# Nanobody variants against a RidA family protein

The target is a RidA family protein from Gammaproteobacteria.

Target sequence: MYRRKNEKIINTKAAPAAIGPYSQGVSFGNLVMTSGQLPLDPTTMAFPEGGVREQTRQSLLNLKAVLEQSGASLDTVLKTTCFLAKMEDFSVFNEVYSEFFGDSGAPARSCIQAGKLPKEALVEIEAIAYIK

Starting nanobody, numbered sequentially along the chain: DVQLVESGGGLVQAGGSLRLSCAASGFTDRVIVAYWGRQAPGKGREWVSGINLINDKIAYASSVKGRFTISRDNAKNTLYLQMNNLKPEDTALYYCARITFNPRTAEWRDYWGQGTQVTVSS

Here is the predicted structure of the unmutated complex.
């Protein structure tokens, strides 16, 4: 894994492999940033059966895996950015999101509808976090 | 051109074994996953086993775990499926498949072979 001063490349088999010119995540000091997590199964590289509920769950599991590889966790997330294929999916997305982050003390969040997500995903989620 | 060619199918008695091979050629995009699927007559396609070619993780469908083993030979660009303790319900057309990604265009594509028939008699 390549490193510069205070920079660390995050790579785990528990999240979908990077397939282009990006890393799953990068840390600088105690600050961690992740790539947007598509709802791919890390082994099959396919979406789970079902819809936005199942895809949100898989995206958040992938995010959790990248964060934990870095030494961060869902509890140390400061900001999420969430992309939906359809804004009408927001309520179902939000139910799953709340299972992972809770209703109180949750990270700052942006949630927008994207024009088109890679591989026709219904959801993509990225995070900024810190390592305690 | 892209080709996936399966071989090694046939008729076998229950409890027997077969080894399937899938030779690949003509792929220019990055291959992300290589996998085996099967389709019984009048049924939909069933995912059987696959290898993530980026990180080498292997997965099996619960119905075949412990009996089937997936492997590959990179020098021959060939995917294998060792099938042991075969059961009549394993009777199907077995096909290999690949998922590719073109990083220039961001295109994902699926490719399938023609398949090789496996018939397990009771």
């Amino acid at each position: 894994m390549y490193r510069r001063k205070n920079e660390k490349i995050i790579n785990t088999k528990a999240a979908p492999a990077a397939i282009g010119p990006y890393s799953q995540g990068v840390s600088f000091g105690n600050l961690v940033m992740t790539s947007g997590q598509l709802p791919l199964d890390p082994t099959t590289m396919a979406f789970p059966e079902g819809g936005v509920r199942e895809q949100t769950r898989q995206s958040l599991l992938n995010l959790k895996a990248v964060l934990e590889q870095s030494g961060a966790s869902l509890d140390t997330v400061l900001k999420t950015t969430c992309f939906l294929a359809k804004m009408e999916d927001f309520s179902v997305f939000n139910e799953v999101y709340s299972e992972f982050f809770g209703d109180s003390g949750a990270p700052a969040r942006s949630c927008i509808q994207a024009g088109k997500l890679p591989k026709e995903a219904l959801v993509e989620i990225e995070a900024i976090a810190y390592i305690k | 051109d892209v080709q996936l060619v399966e071989s090694g199918g046939g008729l076998v008695q229950a409890g027997g074994s077969l080894r399937l091979s899938c030779a690949a050629s003509g792929f220019t995009d990055r291959v992300i996953v290589a996998y085996w699927g099967r389709q019984a007559p009048g049924k939909g396609r069933e995912w059987v086993s696959g290898i993530n070619l980026i990180n080498d993780k292997i997965a099996y469908a619960s119905s075949v775990k412990g009996r089937f083993t997936i492997s590959r030979d990179n020098a021959k660009n060939t995917l294998y499926l060792q099938m042991n303790n075969l059961k009549p319900e394993d009777t199907a057309l077995y096909y290999c498949a690949r998922i590719t990604f073109n990083p220039r265009t961001a295109e994902w594509r699926d490719y399938w072979g023609q398949g090789t028939q496996v018939t397990v008699s009771s």

All structures and binding effects described here are computed, not measured.

## Round 1: K57L

With K57L in CDR2, the nanobody is expected to be a stronger binder. K57 rests against target T43, and leucine keeps that contact while also reaching target K13. An uncharged side chain probably suits this spot because it can lie along the carbon chain of K13 without bringing positive charges together. K57L is carried forward.

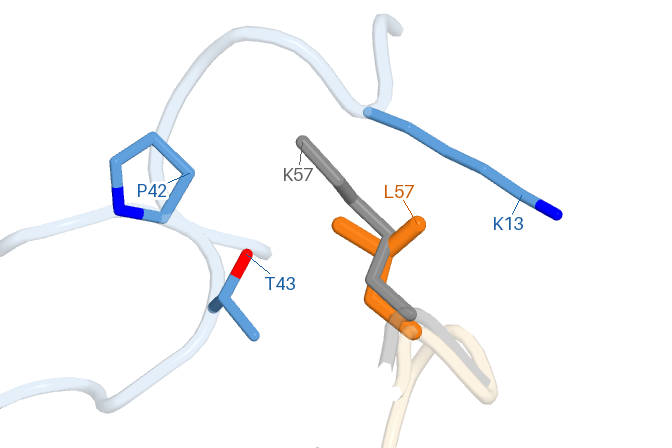
K57L, with the old side chain in gray, the new one in orange and target K13, P42 and T43 in blue. In every panel, a dashed line is a polar contact in that particular model; only those that persist from model to model count as bonds in the text.

## Round 2: F101L

F101L in CDR3 gives a predicted loss against the best design so far. Both side chains meet target I19, and binder W108 adds a contact with target M45. The smaller leucine may cover I19 less well than a flat ring, though the contacts alone do not explain the loss. F101 stays.

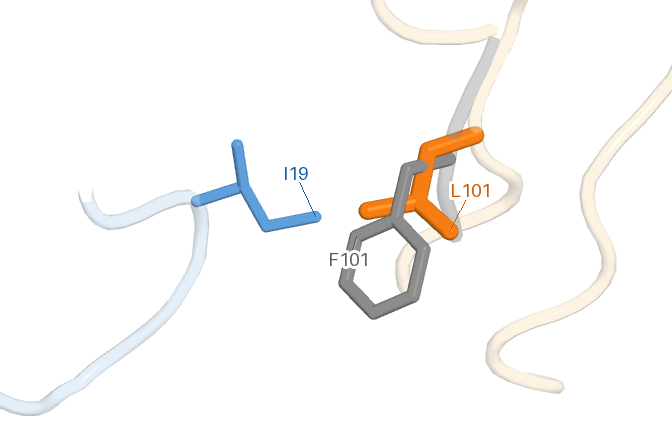
F101L beside target I19.

## Round 3: F101I

F101I leaves predicted binding about the same. Isoleucine also meets target I19, and binder W108 again reaches target M45. An aromatic ring therefore seems dispensable here. Since isoleucine and leucine share their size and contacts, their different branching may be what separates them. The replacement is not kept.

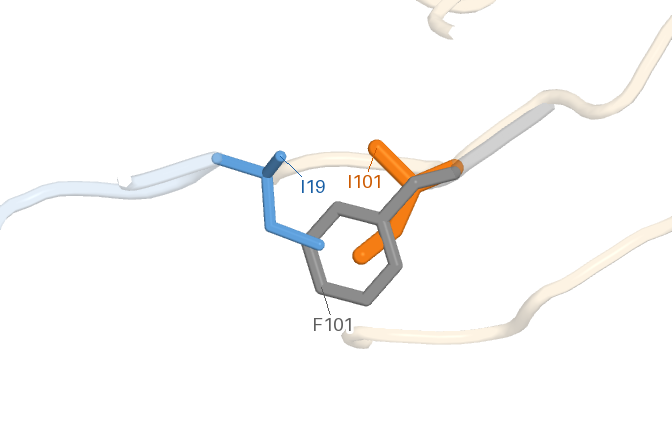
F101I beside target I19.

## Round 4: P103L

P103L in CDR3 is predicted to be helpful. Proline has no lasting contact with the target, whereas leucine grazes target I19 and G20. Elsewhere, binder N52 loses its hydrogen bond to the backbone of target P42, and binder L57 parts from target K13. Extra nonpolar cover or a less constrained loop may outweigh these losses, but the evidence is thin. P103L joins K57L.

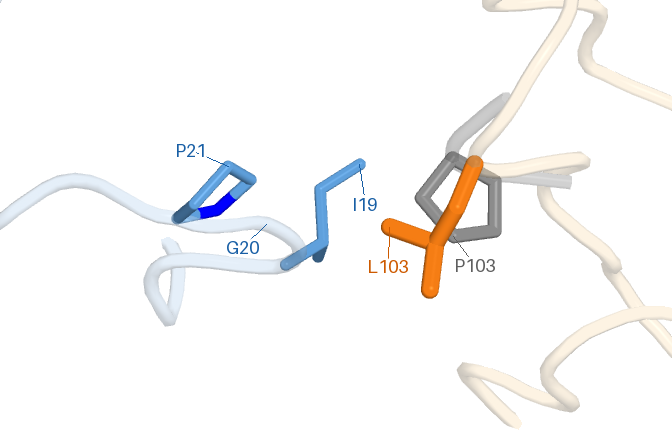
P103L with target I19, G20 and P21.

## Round 5: F101W

Predicted binding is weaker with F101W. Tryptophan keeps the contact with target I19 and extends to G20. Binder V33 also meets target T44, and binder N52 regains its bond to target P42. Added contacts evidently need not help, perhaps because the bulkier ring fits awkwardly against this loop. F101 is retained.

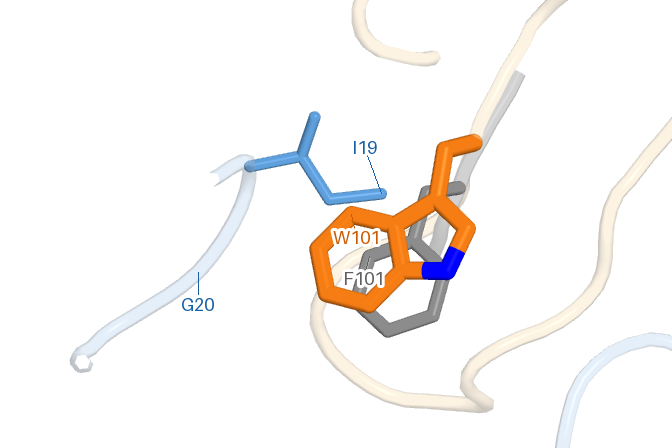
F101W with target I19 and G20.

## Round 6: F101L

F101L, now in a design containing L103, is predicted to be harmful. Leucine touches target I19 as phenylalanine does, and no other contact changes. The agreement with round 2 suggests that leucine's shape fits less well whichever of the two residues occupies position 103. The replacement is dropped.

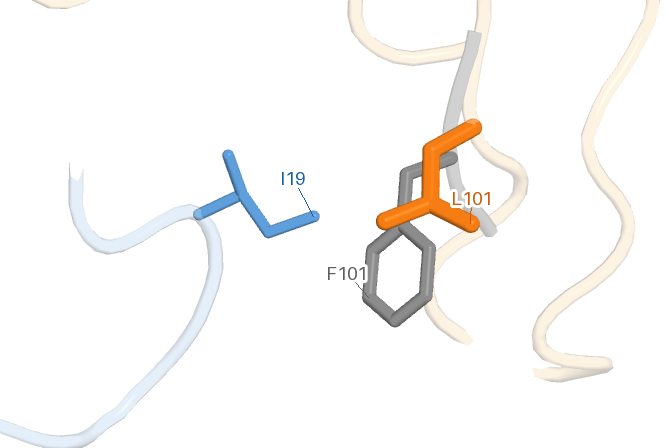
F101L next to target I19.

## Round 7: N55P

The variant with N55P in CDR2 is predicted to bind more weakly. Either residue lies against target K13, and binder N52 recovers its bond to target P42, so the contacts offer no clear cause. Proline restricts the backbone and removes both its NH and the side-chain amide, which may disturb this turn. N55 stays.

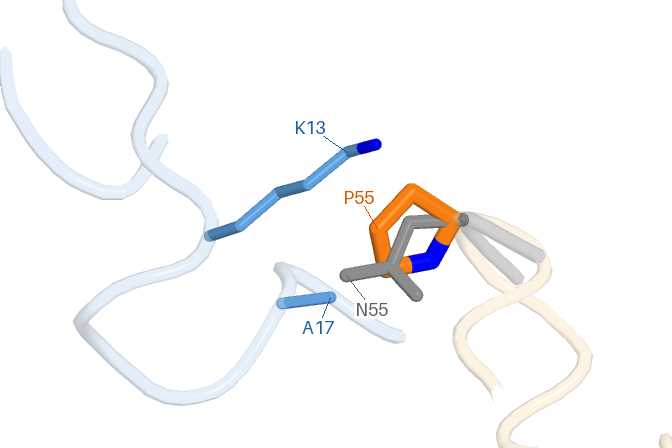
N55P with target K13 and A17.

## Round 8: R30W

R30W in CDR1 brings a predicted loss. Arginine donates a hydrogen bond to the backbone of target I19, while tryptophan only leans against that residue. A likely reading is that nonpolar contact cannot make up for depriving a backbone carbonyl of its partner. R30 is retained.

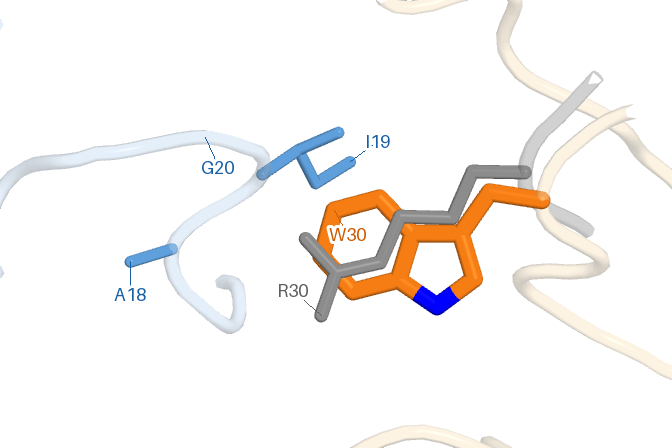
R30W with target A18, I19 and G20.

## Round 9: R109Y

R109Y in CDR3 is predicted to be harmless, with no clear gain. Neither arginine nor tyrosine engages the target consistently, which probably explains why losing the charge matters so little. A new contact between binder W47 and target T43 brings no evident benefit. The best design so far keeps R109.

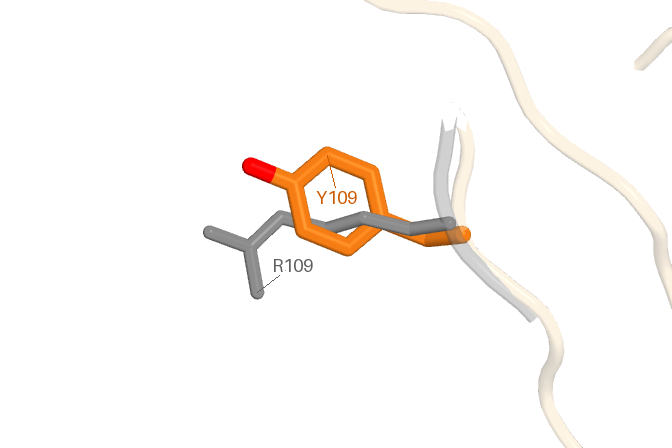
R109Y, with no target residue near enough to be drawn.

## Round 10: W108D

With W108D in CDR3, the design is expected to be a far weaker binder. Tryptophan spans target I19, L40 and K119. Aspartate retains only K119, although it forms a salt bridge there. Binder I32 also loses target I19 and M45, while binder R30 and I54 move into contact with I19.

The broad ring appears to cover a nonpolar patch, and a charge pair, which must compete with water, is probably a poor substitute. W108 stays.

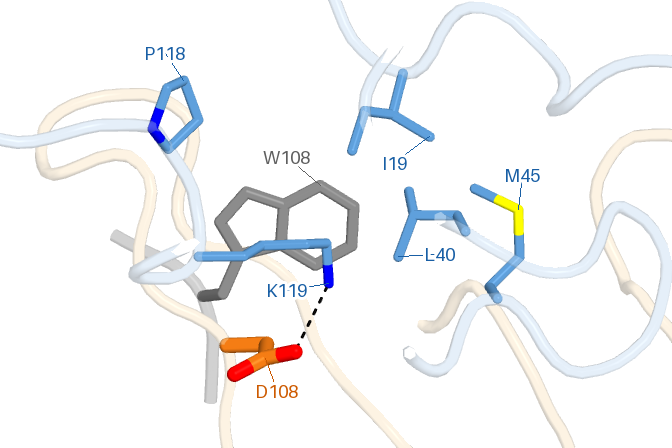
W108D with target I19, L40, M45, P118 and K119.

## Round 11: R30K

Predicted binding is essentially unchanged by R30K. Lysine makes a hydrogen bond to the backbone of target I19, just as arginine does. Together with round 8, this suggests that the position needs a long, flexible donor, and that either basic residue will serve. R30 remains in place.

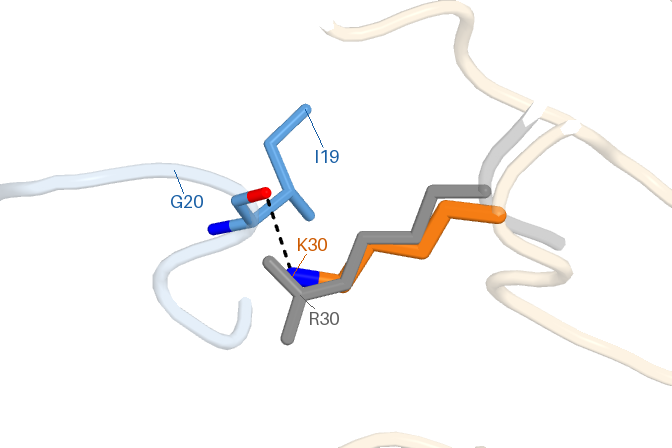
R30K with target I19 and G20.

## Round 12: W108Y

W108Y causes a large predicted loss. Tyrosine preserves the contacts with target I19 and K119 but gives up L40, and binder I32 separates from target M45. Both of those losses also accompany aspartate. Aromatic character alone thus seems insufficient, and the full reach of tryptophan's fused rings may be required. W108 is retained.

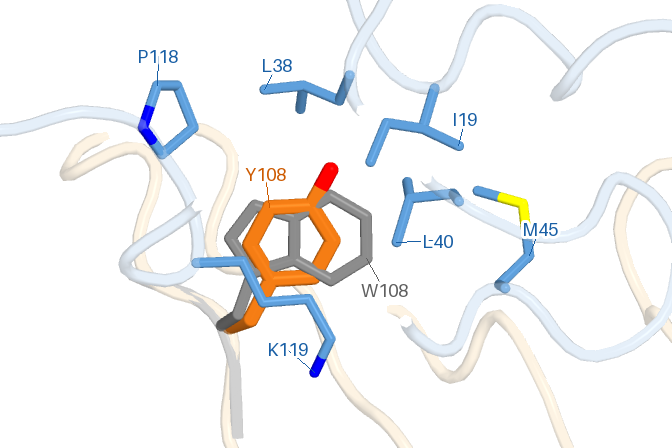
W108Y with target I19, L38, L40, M45, P118 and K119.

## Round 13: A59H

A59H in CDR2 is predicted to be harmful. Histidine sits against target T43 as alanine does, but target K13 exchanges its contact with binder N55 for one with binder L57. The larger, more polar side chain may crowd T43 and shift the neighboring residues. A59 stays.

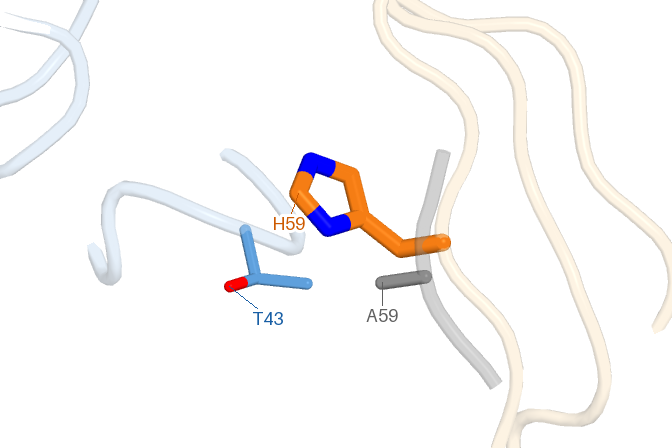
A59H beside target T43.

## Round 14: I54P

I54P in CDR2 makes little difference to predicted binding. Isoleucine rests on target A17, whereas proline only brushes A17, A18 and I19. Other contacts may compensate: binder R30 settles against target I19, binder W47 meets target T43, and binder N52 bonds to the backbone of target P42. Proline seems better tolerated here than at position 55, but it is not carried forward.

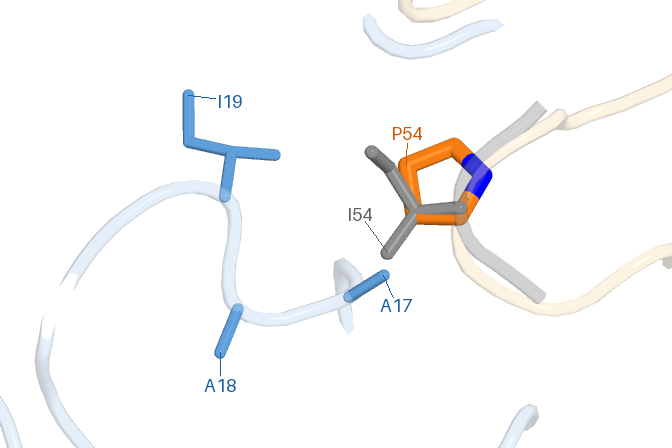
I54P with target A17, A18 and I19.

## Round 15: I99L

With I99L in CDR3, the nanobody is predicted to bind more tightly. Isoleucine merely skims target T44 and M45, while leucine sits firmly against M45 and K119. Binder N52 also gains hydrogen bonds to the backbone of target P42 and T43, and binder R30 lies against target I19. Moving the branch one carbon outward probably lets a side chain of the same size fill the space better. I99L is kept.

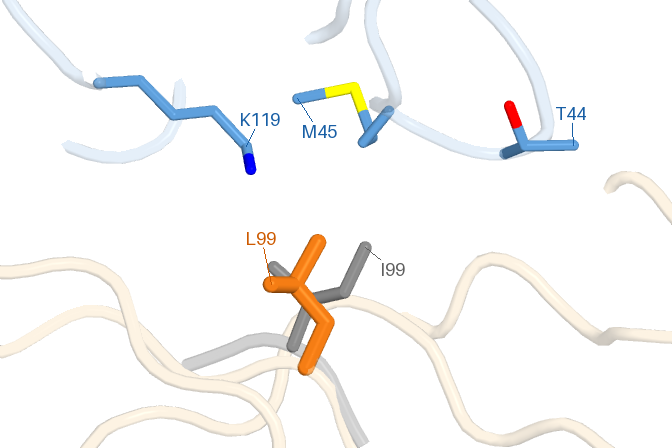
I99L with target T44, M45 and K119.

## The final design: K57L+I99L+P103L

The best design overall carries K57L+I99L+P103L. It is expected to be a far stronger binder than the starting nanobody, although confidence in its modelled interface is moderate.

Final sequence: DVQLVESGGGLVQAGGSLRLSCAASGFTDRVIVAYWGRQAPGKGREWVSGINLINDLIAYASSVKGRFTISRDNAKNTLYLQMNNLKPEDTALYYCARLTFNLRTAEWRDYWGQGTQVTVSS

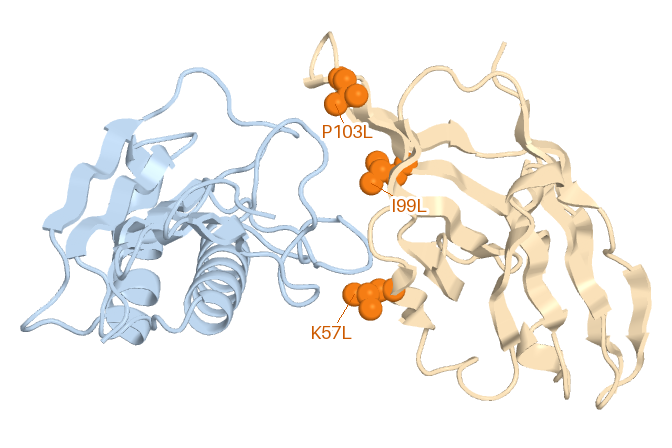
The whole final complex, with the target in pale blue, the binder in pale orange and the side chains that differ from the start as orange spheres.

## What this target wants from a binder

The site consists of target loops, and the predictions favor covering their nonpolar side chains while supplying hydrogen bonds to their backbone. Binder W108, across target I19, L40 and K119, is the most sensitive position tested. Leucine is favored at binder position 99, against target M45 and K119, and at 57, against target K13 and T43. It is also preferred to proline at 103, despite making no firm contact in the final model.

Around target I19, the predictions favor phenylalanine at binder position 101, with isoleucine comparable in the one background tested, and arginine or lysine at 30 to bond to the backbone. In the binder's CDR2, they prefer asparagine at 55 and the small alanine at 59. Binder I32, V33, W47 and N52 also form part of the interface, but their preferences are untested. Positions 54 and 109 each tolerate the one replacement tried.

The predictions argue against trading W108 for a smaller ring or a salt bridge, and against tryptophan at 30, leucine or tryptophan at 101, proline at 55 and histidine at 59. Overall, they appear to reward well-fitting shape more than added bulk.